The binder in this tutorial, a 90-residue minibinder, covers a strand and neighbouring loops of the ribonuclease P protein component from Myxococcota, reaching helices at the edges. This surface is rich in arginine and also carries histidine and lysine. All structures and binding effects described here are computed, and none has been measured.

Target sequence: MNQSSKAREERHCFPALRRVRSSADFRRCQHSGRRLHTPHFVLVVYARGDREPARLGLTVSRRVGNAVARNRMKRLLREVFRTGAHWPEGVDLVIIAKRGPADLTAQRIAAELDTSREALSKRVAQARRDAEKRPPKLASPG

Starting binder: QIEFEFDEGLPARERFDEGLDQLYYYVVDELGFDASNPAIIALANRIYDAFAEYLDESGELSATEIDNDRLREFFAEYLEEILAALRARQ

The predicted pose of the binder on its target:
């Protein structure tokens, strides 16, 4: 994954602190996260146990389309995340795009996720209970 | 018609994800049902909830006891259930 060219195009819209960047953090979320299926996405939620802002990770299935379509999907999802209200603190959210209709827009994605908001809140609560059960792994003062 | 396949090197949760992917794509892409159909959404989330409850109650040890033949049986039954629900509306 080439990060340098992406940073040139997207630094105004998606600050680095709000992204799941390491493969270890992706794997942690995929392995231990709570899942919610929506018509075009799977939302995987992992609670970090801190109070920092939510971070977004993206996985886009080849079933969405070619490289152009997949890059467009990533851009749409980042826009929806950036402009969305009230993402829960202390979570990593990996959105897996399973399939994309040809006319999918940021507005339609936001509506789909908003429709799922209550179900997502249940998954966040479950993920936070999971975090409370984990032993402290690397207690850092700061 | 479909034979569910699982990567035996993956943890049970990821193999369950593979099974749901195969079911979803078969129903939506091969059979042509609408991805937004409420029956598909409801089944997928019921499957996620059932497996999460199993792991919460059983822990990692019980998760390693689910072999791929059991997973194939589970997903074959889920497929029969979803097809019955989707076709009953016709």
């Amino acid at each position: 994954m080439n990060q340098s060219s992406k940073a040139r195009e997207e630094r105004h819209c998606f600050p680095a602190l709000r992204r799941v960047r390491s493969s270890a953090d992706f794997r942690r979320c995929q392995h231990s996260g709570r899942r919610l299926h929506t018509p075009h996405f799977v939302l995987v939620v992992y609670a970090r146990g801190d109070r920092e802002p939510a971070r977004l990770g993206l996985t886009v299935s080849r079933r969405v389309g070619n490289a152009v379509a997949r890059n467009r999907m990533k851009r749409l999802l980042r826009e929806v995340f950036r402009t969305g209200a009230h993402w829960p603190e202390g979570v990593d959210l990996v959105i897996i795009a399973k399939r994309g209709p040809a006319d999918l827009t940021a507005q339609r994605i936001a509506a789909e996720l908003d429709t799922s908001r209550e179900a997502l809140s249940k998954r966040v609560a479950q993920a936070r209970r999971d975090a409370e059960k984990r032993p402290p792994k690397l207690a850092s003062p700061g | 018609q479909i034979e569910f396949e699982f990567d035996e090197g993956l943890p049970a949760r990821e193999r369950f994800d593979e099974g749901l992917d195969q079911l979803y794509y078969y129903v939506v892409d091969e059979l042509g049902f609408d991805a937004s159909n409420p029956a598909i959404i409801a089944l997928a989330n019921r499957i996620y909830d059932a497996f999460a409850e199993y792991l919460d109650e059983s822990g990692e040890l019980s998760a390693t006891e689910i072999d791929n033949d059991r997973l194939r049986e589970f997903f074959a039954e889920y497929l029969e259930e979803i097809l019955a629900a989707l076709r009953a509306r016709q």

Each variant is made from the best design so far and compared with it. Mutations are always in the binder.

## Variant 1: D17E and Y25D

In the binder's first helix, Asp17 forms a salt bridge with target Arg35. Tyr25 packs against target Arg63 and Lys98 and hydrogen-bonds to the Lys98 backbone. What happens with D17E, a longer acid, together with Y25D, an acid in place of a ring?

Result: The variant is predicted to bind far worse and has no reliable docked structure. Losing the tyrosine's packing is a plausible cause, but the two mutations cannot be separated.

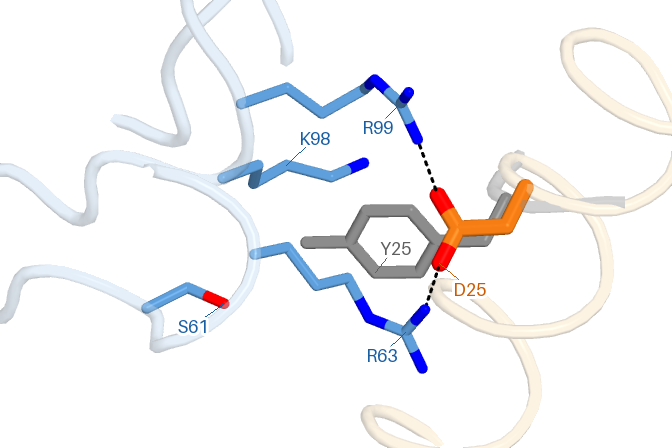
Y25D beside target Ser61, Arg63, Lys98 and Arg99, with the old side chain gray, the new one orange and target residues blue. Dashes in these pictures mark polar contacts in a single prediction; the discussion ignores those that don't recur across predictions.

## Variant 2: A44L

Ala44, in the binder's second helix, rests against His37 on the target's strand. How does the larger side chain of A44L fare?

Result: Computed binding goes up, and A44L is carried forward. Leu44 still touches His37, probably covering more of its ring, and binder Leu20 now packs there too. Binder Glu14 gains a hydrogen bond to target His31, while Asp21 loses its salt bridge to target Lys98.

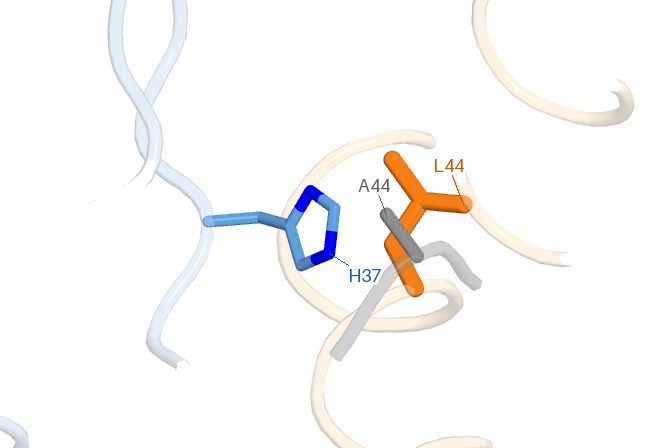
A44L with target His37.

## Variant 3: Y24F, L44M and N45R

Binder Tyr24 hydrogen-bonds to the backbone of target Pro39 and packs against Lys98. Leu44 and Asn45 both touch target His37, with Asn45 also bonding to its backbone. What do Y24F, L44M and N45R do together?

Result: The predicted effect is strongly negative, with no dependable binding arrangement. Both backbone hydrogen bonds are put at risk and a positive charge approaches a basic surface, so several causes are possible.

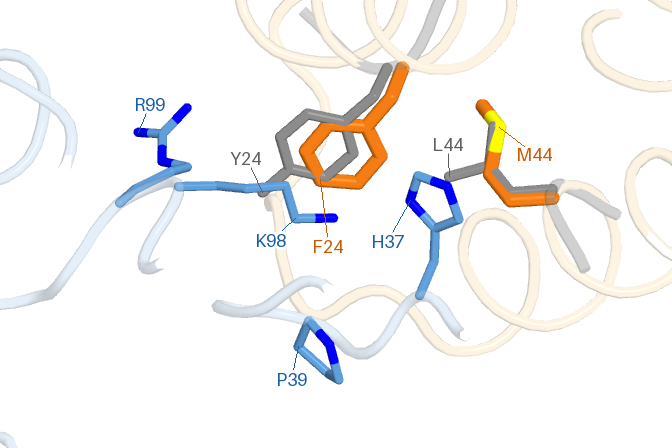
Y24F and L44M laid onto the earlier design's pose, with target His37, Pro39, Lys98 and Arg99.

## Variant 4: Y24F and A35P

Y24F removes the hydroxyl that binder Tyr24 offers the target's Pro39 backbone. A35P stiffens a binder loop where Ala35 only grazes target Pro39 and Arg99. How does this pair compare?

Result: It underperforms in silico. Phe24 still packs against Lys98 but cannot make the hydrogen bond, Pro35 merely brushes Pro39, and binder Val28 loses contact with Arg99. The missing bond may be responsible, though the proline could contribute.

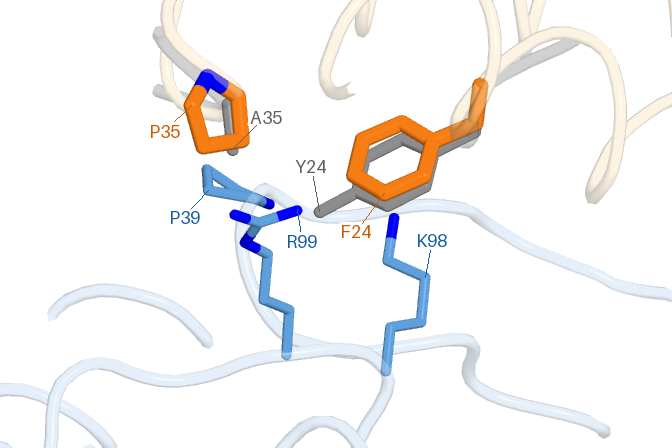
Y24F and A35P with target Pro39, Lys98 and Arg99.

## Variant 5: Y25H and Y48T

Binder Tyr25 lies against target Arg63 and Lys98. Tyr48, in the second helix, packs against target Arg34, Arg35 and Arg123 and bonds to the Arg35 backbone. What follows when Y25H and Y48T shrink both?

Result: Computed binding goes down. His25 hydrogen-bonds to Arg63 but loses Lys98, while Thr48 touches Arg35 and bonds to His37. Binder Asp21 takes over a salt bridge to Arg63 from Asp29. The new polar contacts apparently do not repay what is lost.

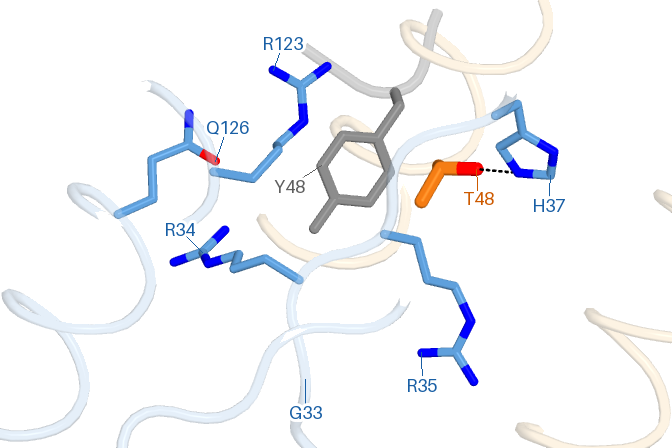
Y48T with target Arg34, Arg35, His37 and Arg123 among the residues drawn.

## Variant 6: R13Q

Arg13, in the binder's first helix, sits close to target Arg34, which has the same charge. What does neutralising it with R13Q do?

Result: The variant is predicted to bind worse. Gln13 only skims target Gly33. Removing a repulsion would be expected to help, so the contacts do not explain this outcome.

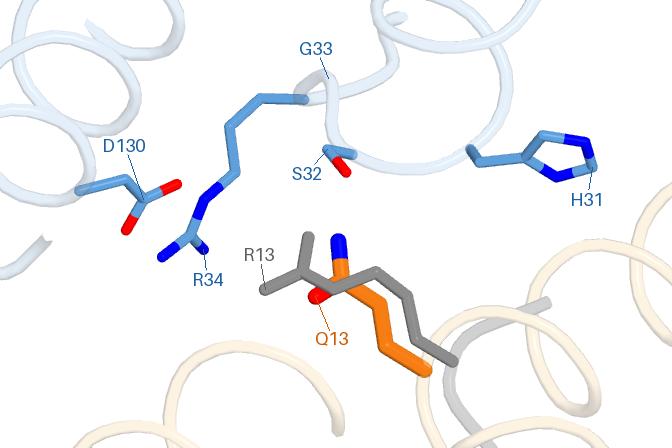
R13Q with target His31, Ser32, Gly33, Arg34 and Asp130.

## Variant 7: Y25Q, Y48D and D56E

Binder Tyr25 holds target Arg63 and Lys98, and Tyr48 lies among target arginines. Asp56, in the second helix, pairs with target Arg34 near the like-charged Asp130. How do Y25Q, Y48D and D56E fare?

Result: The predicted effect is negative. Gln25 hardly reaches the target, and binder Tyr24 loses its bond to Pro39. Asp48 packs against Arg35 and His37, while Glu56 keeps the same partners. The loosened hold of the first helix is a likely contributor.

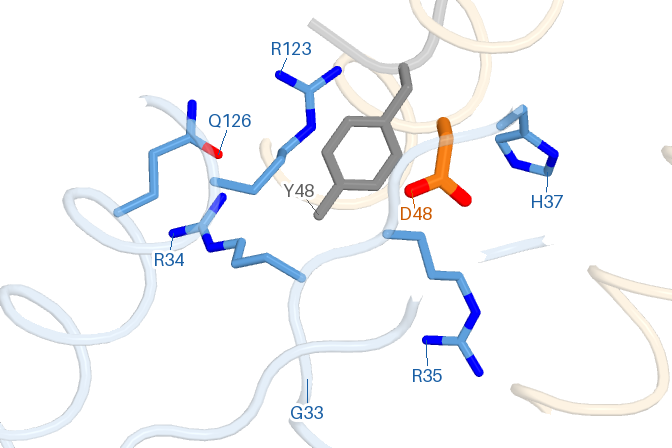
Y48D with target Arg34, Arg35, His37 and Arg123 among the residues drawn.

## Variant 8: E14M, I41E and A52Y

In the binder's first helix, Glu14 hydrogen-bonds to target His31. In the second, Ile41 packs against target Thr38 and Pro39, and Ala52 just reaches Arg34. What comes of E14M, I41E and A52Y?

Result: This variant underperforms in silico. Met14 touches His31 without the bond, Tyr52 packs against Arg34, and Glu41 stays on Thr38 and Pro39. Placing a charge against these uncharged residues may be costly, though that mutation is not isolated.

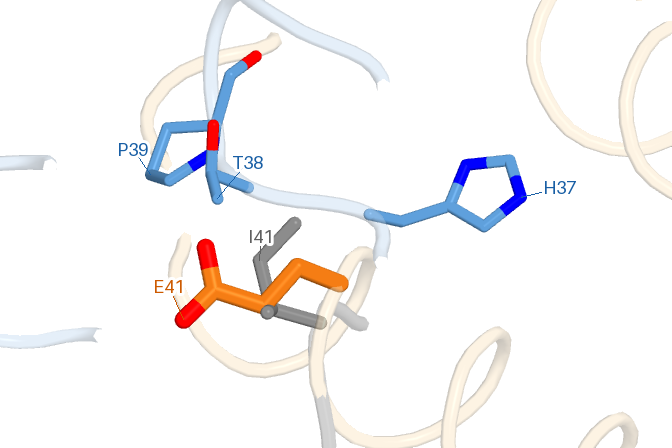
I41E with target His37, Thr38 and Pro39.

## Variant 9: Y24F and D56E

Binder Tyr24 bonds to the target's Pro39 backbone, and Asp56 pairs with target Arg34. What is the effect of combining Y24F with D56E?

Result: Computed binding falls. Phe24 packs against Lys98 and Arg99, and Glu56 switches to target Lys133. The lost hydrogen bond, shared with variant 4, again suggests that the hydroxyl matters.

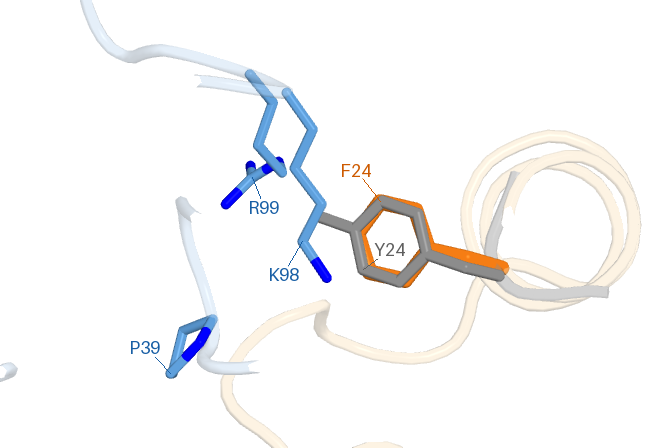
Y24F with target Pro39, Lys98 and Arg99.

## Variant 10: E14Q and Y48E

Binder Glu14 bonds to target His31, while Tyr48 contacts target Arg34, Arg35 and Arg123. What happens when E14Q removes one negative charge and Y48E adds another?

Result: The pair outperforms in silico, and both mutations are carried forward. Gln14 has no lasting target contact. Glu48 packs against Arg35 and His37 and hydrogen-bonds to His37. Binder Arg13 now packs against Arg35, and Asp21 regains its salt bridge to Lys98.

An acid plausibly suits these basic surroundings. Asp48 and Thr48 appeared in variants predicted to bind worse, but both also lacked Tyr25, which may have masked any benefit.

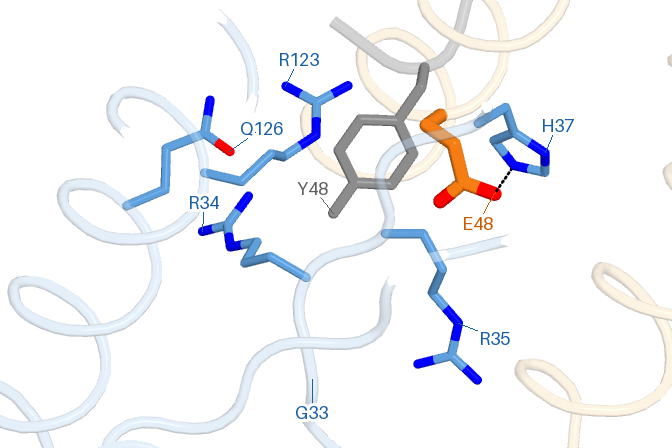
Y48E with target Arg34, Arg35, His37 and Arg123 among the residues drawn.

## Variant 11: L20M, D49E and A52Q

Leu20, in the binder's first helix, now only grazes target His37 and Lys98. In the second helix, Asp49 pairs with target Arg123, and Ala52 lightly touches Arg34. How do L20M, D49E and A52Q compare?

Result: The variant is predicted to bind better, and all three are carried forward. Met20 packs against His37, Gln52 packs against Arg34, and Glu49 preserves the salt bridge, though binder Asn45 loses a hydrogen bond to Arg123. Longer reach probably firms up marginal contacts, but the credit belongs to the set.

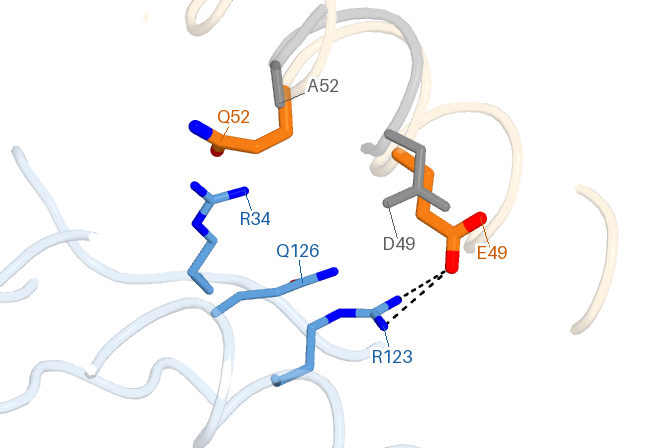
D49E and A52Q with target Arg34, Arg123 and Gln126.

## Variant 12: R13N, Y24F and Y25D

Binder Arg13 packs against target His31 and Arg35. Tyr24 and Tyr25 bond to the target backbone at Pro39 and Lys98, and Tyr25 now also bonds to Ser61. What do R13N, Y24F and Y25D bring?

Result: Computed binding drops sharply, and no trustworthy complex emerges. Stripping packing and hydrogen bonds from several points on the first helix probably leaves it without an anchor.

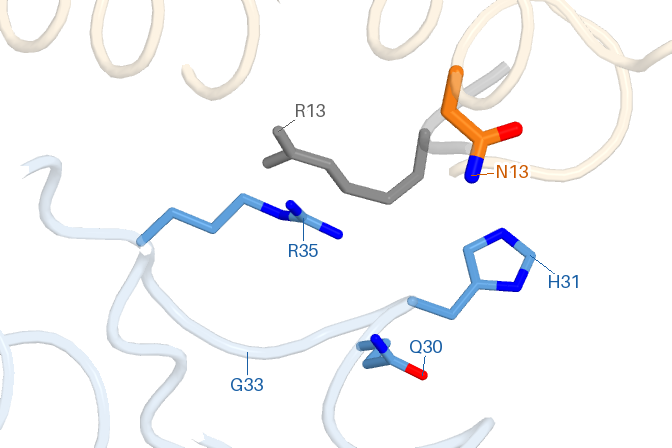
R13N with target Gln30, His31, Gly33 and Arg35.

## Variant 13: F6L, Y25D and R46E

Binder Phe6, in a loop, and Arg46, in the second helix, make no persistent target contact. Tyr25 engages target Ser61, Arg63 and Lys98. What is the effect of F6L, Y25D and R46E?

Result: The variant is predicted to bind far worse, even though Asp25 forms salt bridges with Arg63 and Arg99. Binder Asp21 and Tyr24 lose Lys98, and Val28 loses Arg99. Leu6 and Glu46 stay clear of the target, though they could affect the fold. The likeliest lesson is that charge pairing cannot replace this tyrosine's packing and hydrogen bonds.

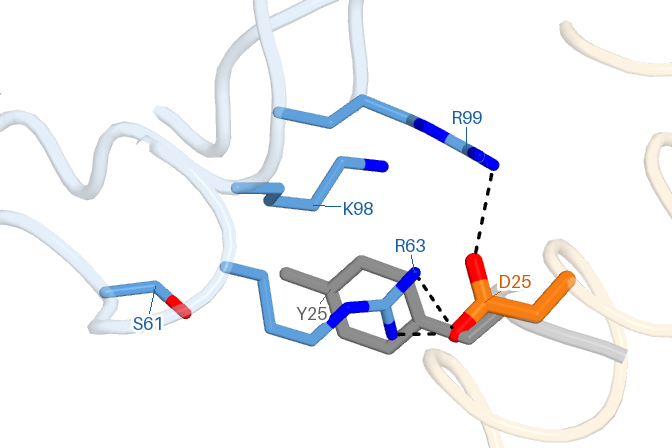
Y25D with target Ser61, Arg63, Lys98 and Arg99.

## Variant 14: T64Y

Thr64, in the binder's third helix, has no regular contact with the target. What does the large ring of T64Y do?

Result: Computed binding is about the same, and the mutation is not kept. Binder Arg13 loses its packing against target His31, but Tyr64 itself stays off the interface, which probably explains the small effect.

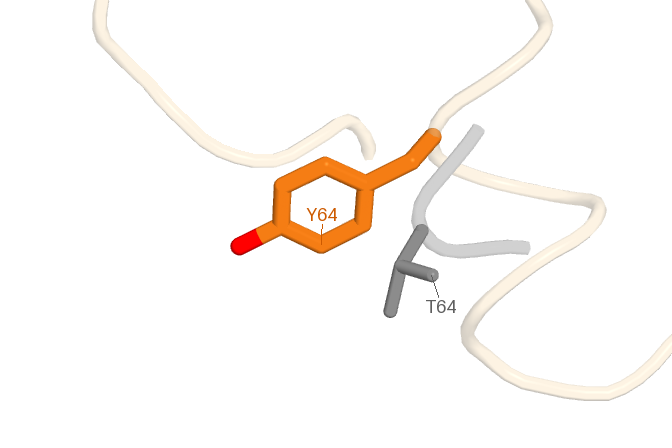
T64Y, with no target residue close enough to be drawn.

## Variant 15: S36E and E48K

Ser36, in a binder loop, packs against target Pro39, and Glu48 contacts target Arg35 and His37. How does the design respond to S36E and the charge reversal E48K?

Result: It underperforms heavily in silico, with no convincing placement on the target. Lys48 would probably be repelled by Arg35, and Glu36 may also fit poorly against Pro39.

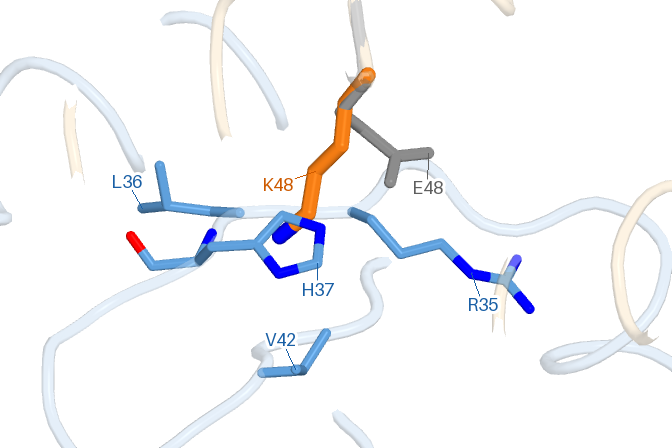
E48K laid onto the earlier design's pose, with target Arg35, Leu36, His37 and Val42.

## Variant 16: R13V, D29T and L44A

Binder Arg13 rests against target His31 and Arg35, Asp29 in the first helix pairs with Arg63 and Arg99, and Leu44 covers His37. What follows from R13V, D29T and L44A?

Result: The predicted effect is strongly negative, and the complex cannot be modelled with confidence. The variant gives up an acid facing arginines, reverses A44L and shortens residue 13, so the losses probably add up.

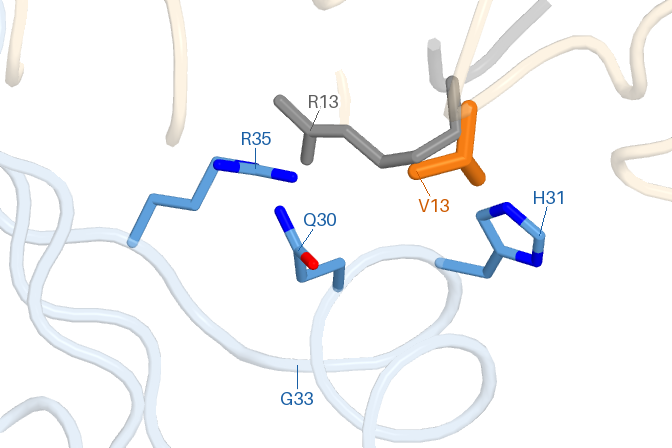
R13V with target Gln30, His31, Gly33 and Arg35.

## What the target wants from a binder

The best design overall is variant 11, carrying E14Q, L20M, A44L, Y48E, D49E and A52Q. It is predicted to bind far better than the starting binder, with a confidently modelled interface.

Final binder: QIEFEFDEGLPARQRFDEGMDQLYYYVVDELGFDASNPAIIALLNRIEEAFQEYLDESGELSATEIDNDRLREFFAEYLEEILAALRARQ

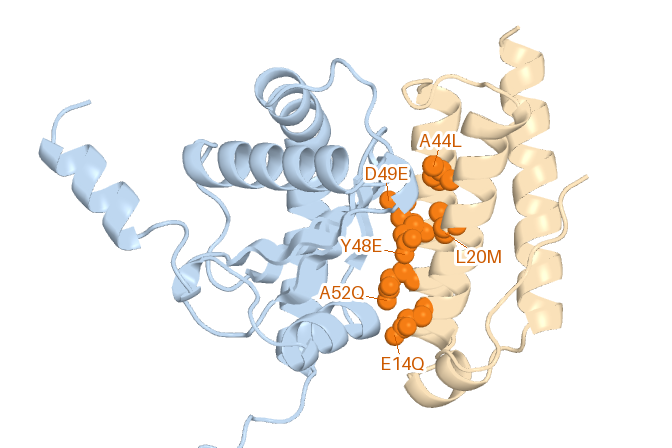
The whole final complex, with the target pale blue, the binder pale orange and side chains that differ from the start as orange spheres.

The predictions favor surrounding target His37 with binder side chains: Leu44 and Met20 for packing, and Asn45 and Glu48 for hydrogen bonds. Of these, only Leu44 is shown to help on its own.

At the target's loops, they favor tyrosines at binder positions 24 and 25, which pack against basic side chains and bond to the Pro39 and Lys98 backbones. Every variant replacing either is predicted to bind worse, although other mutations always come along. Uncharged Ile41 and Ser36 cover target Pro39.

Around these contacts, the favored design places acids opposite the target's positive charges: Asp17 with Arg35, Asp21 with Lys98, Asp29 with Arg63 and Arg99, Glu49 with Arg123, and Asp56 with Arg34, against which Gln52 also packs. Binder Arg13 is worth keeping despite its charge.

The predictions argue against trading Tyr25 for an acid, removing the Tyr24 hydroxyl or shortening Arg13 and, less firmly, against a positive charge at position 45 or 48 or an acid against target Pro39.